# Nanobody mutants against an Hsp20/alpha crystallin family protein

The target is an Hsp20/alpha crystallin family protein.

Target sequence: MRDIFDFFREMDRIFKDDFFTFDESISPRTDVHDHEDKYIVTFELPGVTKDDIDLNIYDNTIEVTAKREVKDYAKNRYSKESLSYHKVVRLPEEIDADNVKATYKNGILEITVPKKTVKKKKVRIDEQ

Starting nanobody, numbered sequentially like the target: QVQLVESGGGLVQAGGSLRLSCAASRRISDFPEMAWFRQAPGKEREFVAKISSGISIRTYGDSVKGRFTISRDKGKNTVYLQMDSLKPEDTAVYYCAAALTDPRTSSPSEFDYWGQGTQVTVSS

Predicted complex (target, then binder):
């Protein structure tokens, strides 16, 4: 059974390691645009490739992680896991997680997030 | 000529963990999406998790989110399902699937290739 003391001990270890290894976890600049039928969420993620971007979509939340793979580093350089972006964004309205789309261009990740409660436009007049 | 082979199933106690693997006969990056589904006896095939190619967008069925994690290793042409906090209700045959085109829903009809399945049994 996990208890609260195990949790705090784990957090303390993580904090010490990050502090002494020059934490490379970066919170990317983030914008959220709220449209009638969707959100457009952008993250500035310079220096990655799209294959290194991971989006986890759950409940009204988007979690982005993007890491730079520094494979051929000198012996005095950090591993790839010390070079990452991380951000969690919670969106206020219910989202349709099945239809989330993402593109990455010029260092910017753009995520299109449909809303579940899409306001349907009434067909007022058919001019045909 | 696409083969998907699941492994890692078995018998486990409730609260336990299993990791399923799906090995593909060609590059997994060739598929817009790969997914796990499951089917209990007498029930319809249920969506479990999916992962897109390129930018990894991971989504989960309501009954497994928070407990299951889908991932992949492109070097091994393998997709994984990490299953934690297993419940008897998770007992099913688990299938790996791949889509040739970008699916718009989590329906089994959106996926073109299927593995033979691996049995997961969770005892009380």
């Amino acid at each position: 059974m996990r208890d609260i003391f195990d949790f705090f001990r784990e957090m303390d270890r993580i904090f010490k390691d990050d502090f002494f290894t020059f934490d490379e976890s970066i919170s990317p600049r983030t914008d959220v645009h709220d449209h009638e039928d969707k959100y457009i969420v952008t993250f500035e993620l310079p220096g990655v490739t799209k294959d290194d971007i991971d989006l986890n979509i759950y409940d009204n939340t988007i979690e982005v992680t993007a890491k730079r793979e520094v494979k051929d580093y000198a012996k005095n350089r950090y591993s790839k896991e010390s070079l990452s972006y991380h951000k969690v964004v919670r969106l206020p309205e219910e989202i349709d997680a099945d239809n989330v789309k993402a593109t990455y261009k010029n260092g910017i990740l753009e995520i299109t997030v449909p809303k579940k409660t899409v306001k349907k436009k009434k067909v007022r007049i058919d001019e045909q | 000529q696409v083969q998907l082979v699941e492994s890692g199933g078995g018998l486990v106690q409730a609260g336990g963990s299993l990791r399923l693997s799906c090995a593909a006969s060609r590059r997994i990056s060739d598929f817009p999406e790969m997914a796990w589904f499951r089917q209990a006896p007498g029930k319809e095939r249920e969506f479990v998790a999916k992962i897109s190619s390129g930018i990894s967008i991971r989504t989960y069925g309501d009954s497994v989110k928070g407990r299951f994690t889908i991932s992949r290793d492109k070097g091994k042409n393998t997709v994984y399902l990490q299953m934690d906090s297993l419940k008897p209700e998770d007992t099913a045959v688990y299938y790996c699937a791949a889509a040739l085109t970008d699916p718009r829903t989590s329906s089994p009809s959106e996926f073109d290739y299927w593995g033979q399945g691996t049995q997961v049994t969770v005892s009380s």

Nothing here is measured: the structures are predicted, and every effect on binding is a computed judgement of the modelled interface.

## I55R/I57R

The I55R/I57R mutant is predicted to impair binding severely. In the incumbent, the best design so far, both CDR2 isoleucines lie against largely nonpolar target surface: I55 meets K50, I53, L55, A102, T103, Y104 and L109, while I57 meets L55, V100, K101 and A102. With two arginines the nanobody cannot be placed reliably, plausibly because burying charge there is costly.

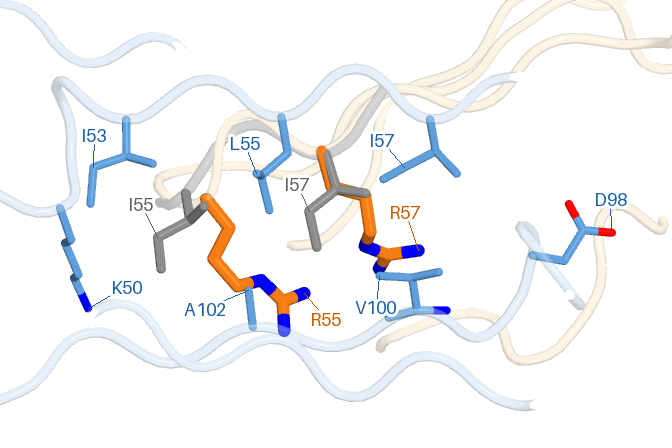
I55R/I57R overlaid on the incumbent's pose near target I53, L55 and V100, with old side chains gray, new ones orange and target residues blue. These views use one predicted model apiece and draw its polar contacts as dashes; the text counts only contacts that most of the models share.

## S106T

S106T leaves the score essentially unchanged. The CDR3 serine hydrogen-bonds to D98 in a target loop, whereas threonine simply rests against that aspartate. The exchange appears roughly even, and the incumbent stays.

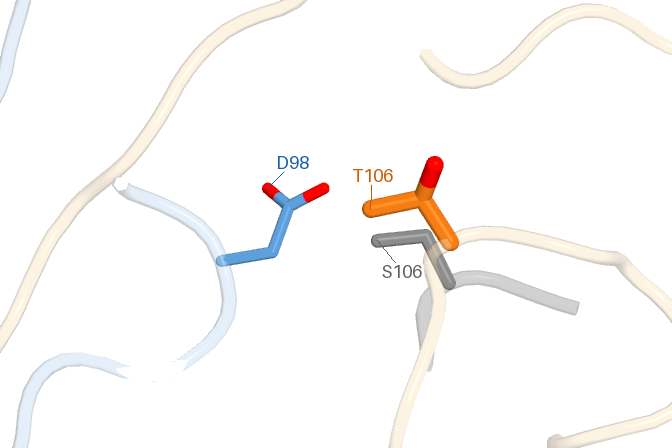
S106T beside target D98.

## S56L/T59S

S56L/T59S is far inferior by the score. In CDR2, S56 forms backbone hydrogen bonds with target I53 and L55 and touches D54, while T59 leans on target I57 and A97. The mutant has no dependable binding geometry. Leucine puts a greasy group beside an acid and serine removes a methyl group, and either could be responsible.

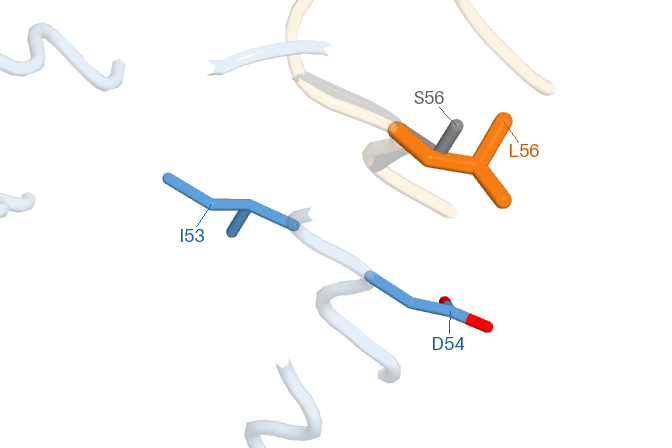
S56L near target I53 and D54.

## I55L/I57P

The predicted effect of I55L/I57P is strongly negative. Both isoleucines had nestled against target L55 and A102, and without them the model finds no convincing arrangement. Leucine keeps the hydrophobicity but changes the shape. Proline lacks an amide hydrogen and may distort the stretch of CDR2 that pairs with the target strand.

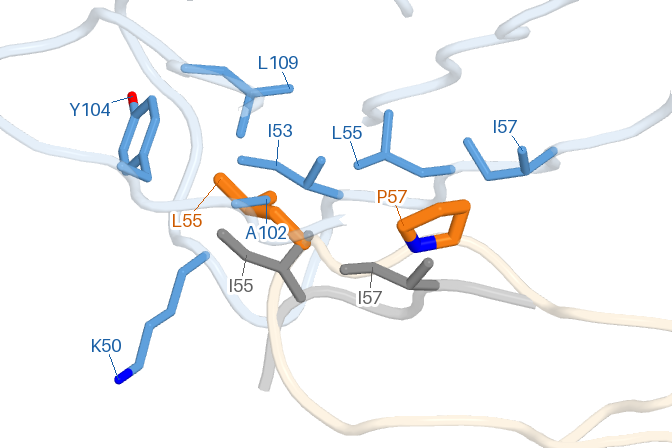
I55L/I57P overlaid on the incumbent's pose near target I53, L55, A102 and Y104.

## I55Y/R58T

With I55Y/R58T, predicted binding is greatly impaired. The incumbent's R58 forms a salt bridge with target D54, touches N56 and bonds through its backbone to target L55 and I57. Threonine cannot supply that charge, and tyrosine may be too large for the pocket around binder position 55. The mutant's placement is too uncertain to test either idea.

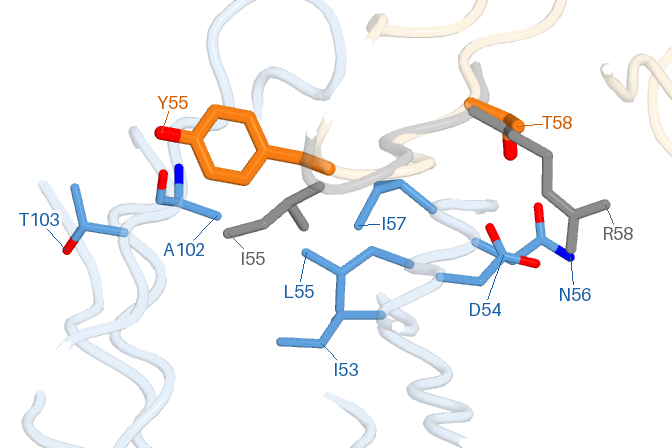
I55Y/R58T overlaid on the incumbent's pose near target D54, L55, N56 and A102.

## I55T

I55T is much inferior by the score, and its orientation on the target is unresolved. Threonine retains isoleucine's branching but is smaller and carries a hydroxyl. Since this replacement stands alone, it implicates binder position 55 directly: the pocket lined by target I53, L55, Y104 and L109 probably needs a fuller, nonpolar side chain.

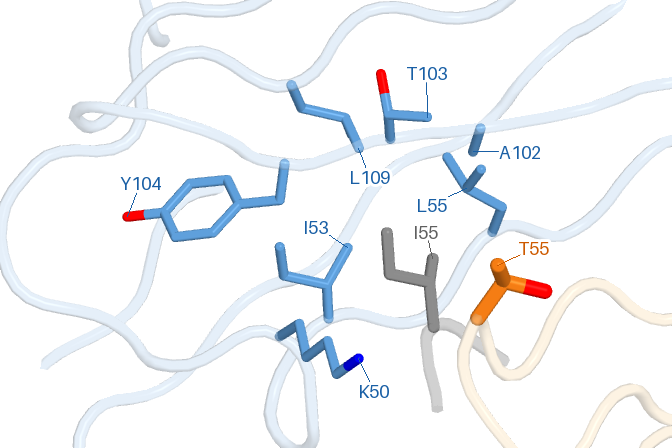
I55T overlaid on the incumbent's pose among target I53, L55, Y104 and L109.

## S56H/S106D

S56H/S106D is predicted to impair binding sharply. The serines had bonded to the target strand and to target D98, respectively, and no trustworthy complex emerges without them. Aspartate at 106 would face a like charge, while histidine at 56 adds a ring beside the paired backbones. Their contributions cannot be separated.

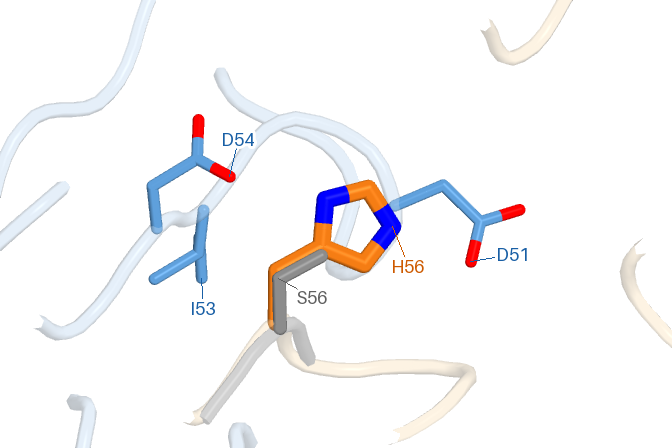
S56H near target D51, I53 and D54.

## S106R

S106R is predicted to improve binding. Where serine offered a hydrogen bond, arginine lies against target D98 and forms a salt bridge with it. Binder I57 also gains contact with target I57. Charge complementarity at this loop is the likely benefit, and the mutant becomes the incumbent.

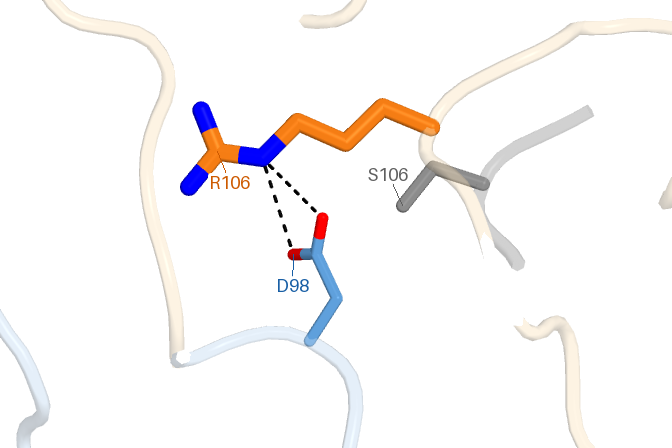
S106R beside target D98.

## S56R/S107A

The predicted effect of S56R/S107A is positive. Arginine at 56 loses serine's backbone bond to target I53 but keeps the one to L55, adding a salt bridge with D54 and a hydrogen bond to the backbone of D51. CDR3 position 107 has no persistent target contact as either residue. The contacts point toward arginine, although an indirect effect of alanine remains possible. Both replacements are carried forward.

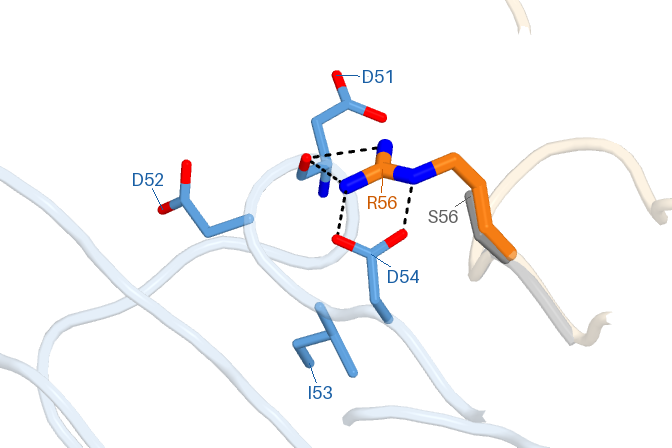
S56R near target D51, D52, I53 and D54.

## G54N/R106H

By the score, G54N/R106H falls far below the incumbent. CDR2 G54 only grazes target K50 and D51, and asparagine adds a hydrogen bond to that lysine. Histidine at 106 still touches target D98, but a hydrogen bond replaces the salt bridge, and binder I55 loses contact with target L55. Weaker charge pairing, a disturbed pocket or both may outweigh the new bond.

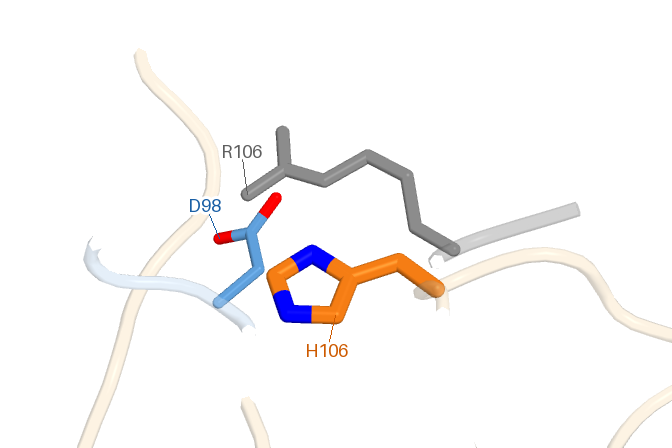
R106H beside target D98.

## R56L

R56L has a large negative effect on predicted binding. Leucine gives up the salt bridge with target D54 and the bond to D51, reverting to the backbone pairing with I53 and L55 seen with serine. The lost polar interactions probably matter, and a hydrophobic side chain may be poorly suited to lying against target D54.

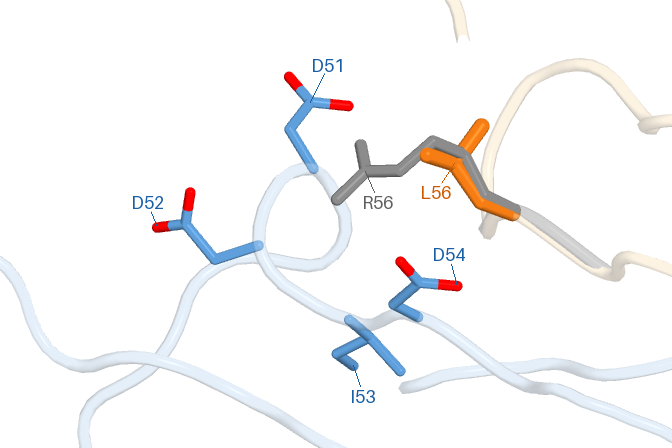
R56L near target D51, D52, I53 and D54.

## I55S/D102H

I55S/D102H is predicted to weaken binding drastically, leaving no credible docking arrangement. Serine would leave much of the I55 pocket empty, and histidine removes the CDR3 acid that pairs with target K101. Given the result for I55T, the first replacement could suffice, so little can be concluded about binder D102.

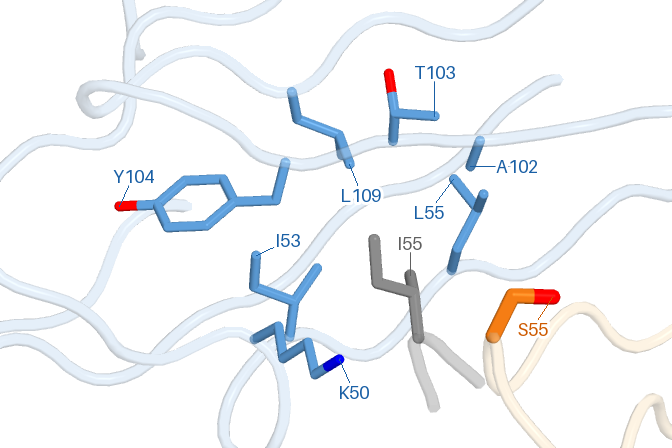
I55S among target I53, L55, Y104 and L109.

## R56S/R58K

R56S/R58K is superior by the score. Restoring serine surrenders arginine's interactions with target D51 and its salt bridge to D54, but recovers the backbone bond to I53. In the incumbent, R58 has been making only backbone bonds, to target L55 and I57. Lysine keeps these, touches N56 and takes over the salt bridge with D54. This division of labour may let full strand pairing and charge pairing coexist, although neither replacement is isolated. The mutant becomes the incumbent.

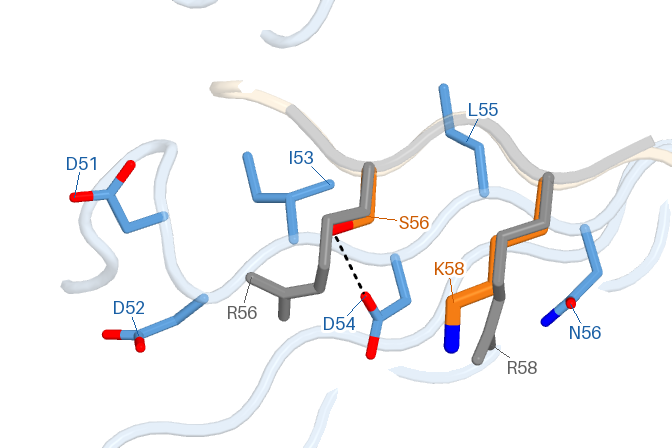
R56S/R58K along target residues D51 to N56.

## I57E/T105D

For I57E/T105D the predicted effect is heavily negative, and the model does not settle on a complex. Glutamate would bring charge to the surface around target L55, V100 and A102 that isoleucine had covered. CDR3 T105 only brushes target D98, but aspartate there could repel it. Either acid may be at fault.

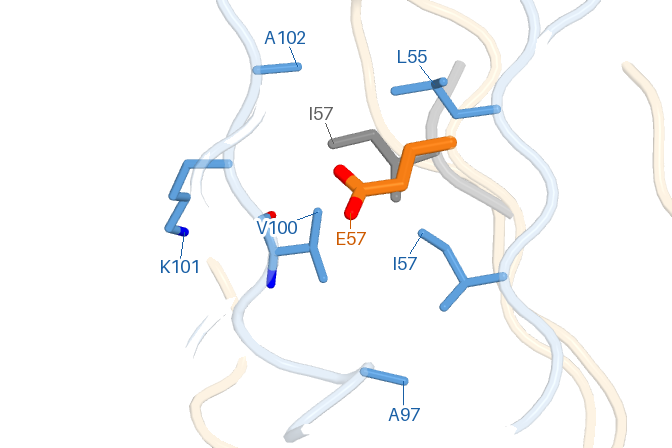
I57E overlaid on the incumbent's pose near target L55, V100, K101 and A102.

## G54H/I57Y

G54H/I57Y scores as markedly inferior, with no well-defined position on the target. Histidine replaces a glycine that scarcely reaches target K50 and D51, and may restrict the CDR2 backbone. Tyrosine may crowd the space that binder I57 occupies beside target L55 and V100. Both explanations are tentative.

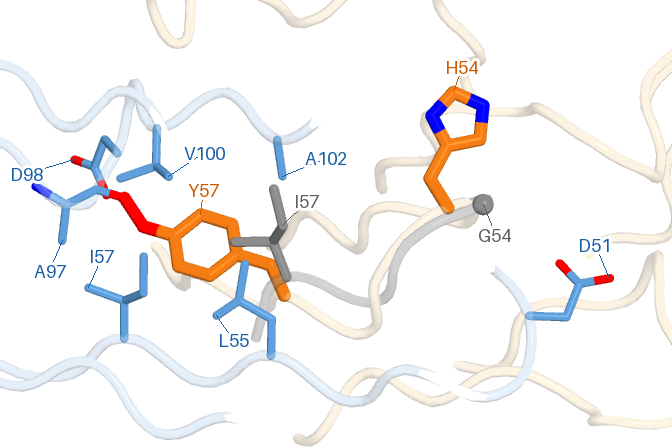
G54H/I57Y near target D51, L55, V100 and A102.

## E33N

The predicted effect of E33N is neutral. Neither residue at this CDR1 position maintains contact with the target. Elsewhere, binder K50 stops resting against target D98, and framework K74 loses its salt bridge with target D51. Those contacts seem to count for little, and the incumbent is retained.

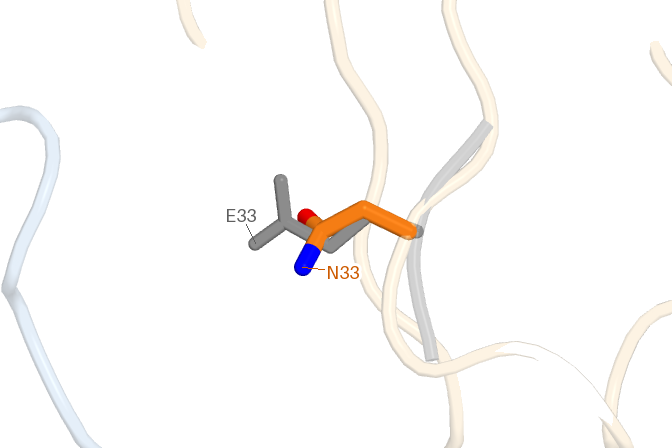
E33N, with no target residue close enough to be drawn.

## K58I/T59S

K58I/T59S is predicted to impair binding substantially. Isoleucine preserves the backbone bonds to target L55 and I57 but loses lysine's salt bridge with D54 and contact with N56. Serine only skims target I57 and D98, where threonine sat against I57 and A97. Binder K74 switches from target D51 to D52, and binder K50 no longer rests against D98. Since E33N tolerates similar peripheral losses, the changes at 58 and 59 are the likelier causes.

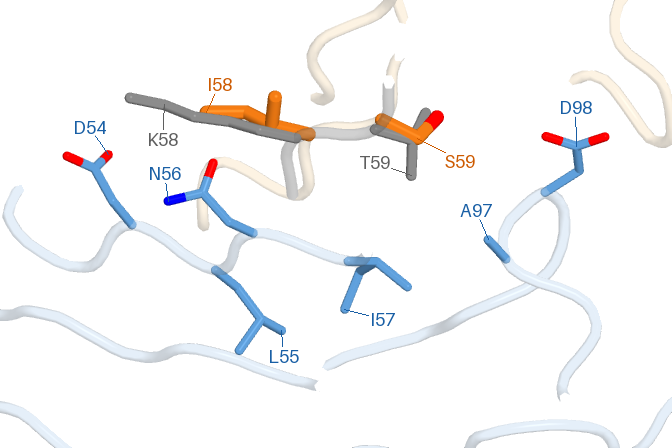
K58I/T59S near target D54, N56, I57 and A97.

## The final design

The best design overall carries R58K/S106R/S107A, with position 56 back at serine. It is far superior to the starting nanobody by the score, and its interface is predicted with confidence.

Final sequence: QVQLVESGGGLVQAGGSLRLSCAASRRISDFPEMAWFRQAPGKEREFVAKISSGISIKTYGDSVKGRFTISRDKGKNTVYLQMDSLKPEDTAVYYCAAALTDPRTRAPSEFDYWGQGTQVTVSS

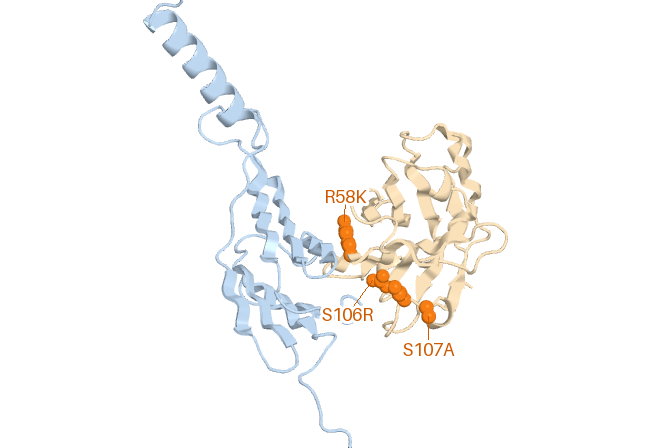
The final complex, with the target pale blue, the binder pale orange and side chains that differ from the start as orange spheres.

## What the predictions favor

The predictions favor a CDR2 that pairs its backbone, through positions 56 and 58, with the target strand from I53 to I57. Binder I55 fills the pocket around target I53, L55, Y104 and L109, while binder I57 covers target L55, V100 and A102. Every mutant lacking either isoleucine is predicted to bind far worse, though only I55T isolates the effect. Threonine at 59 and glycine at 54 are also worth keeping, on the weaker evidence of double mutants.

Around this core, the target's acids favor positive partners. Target D54 is best served here by binder K58 alongside a small S56, with arginine at 56 as an alternative. Target D98 favors arginine at binder position 106 over serine, for which threonine is an even exchange. Binder K65 with target D59, and binder D102 with target K101, form further salt bridges whose individual value is untested.

The changes to avoid are polar, charged or reshaped side chains at binder positions 55 and 57, leucine at 56, and probably acids near target D98 or the loss of a positive partner for target D54.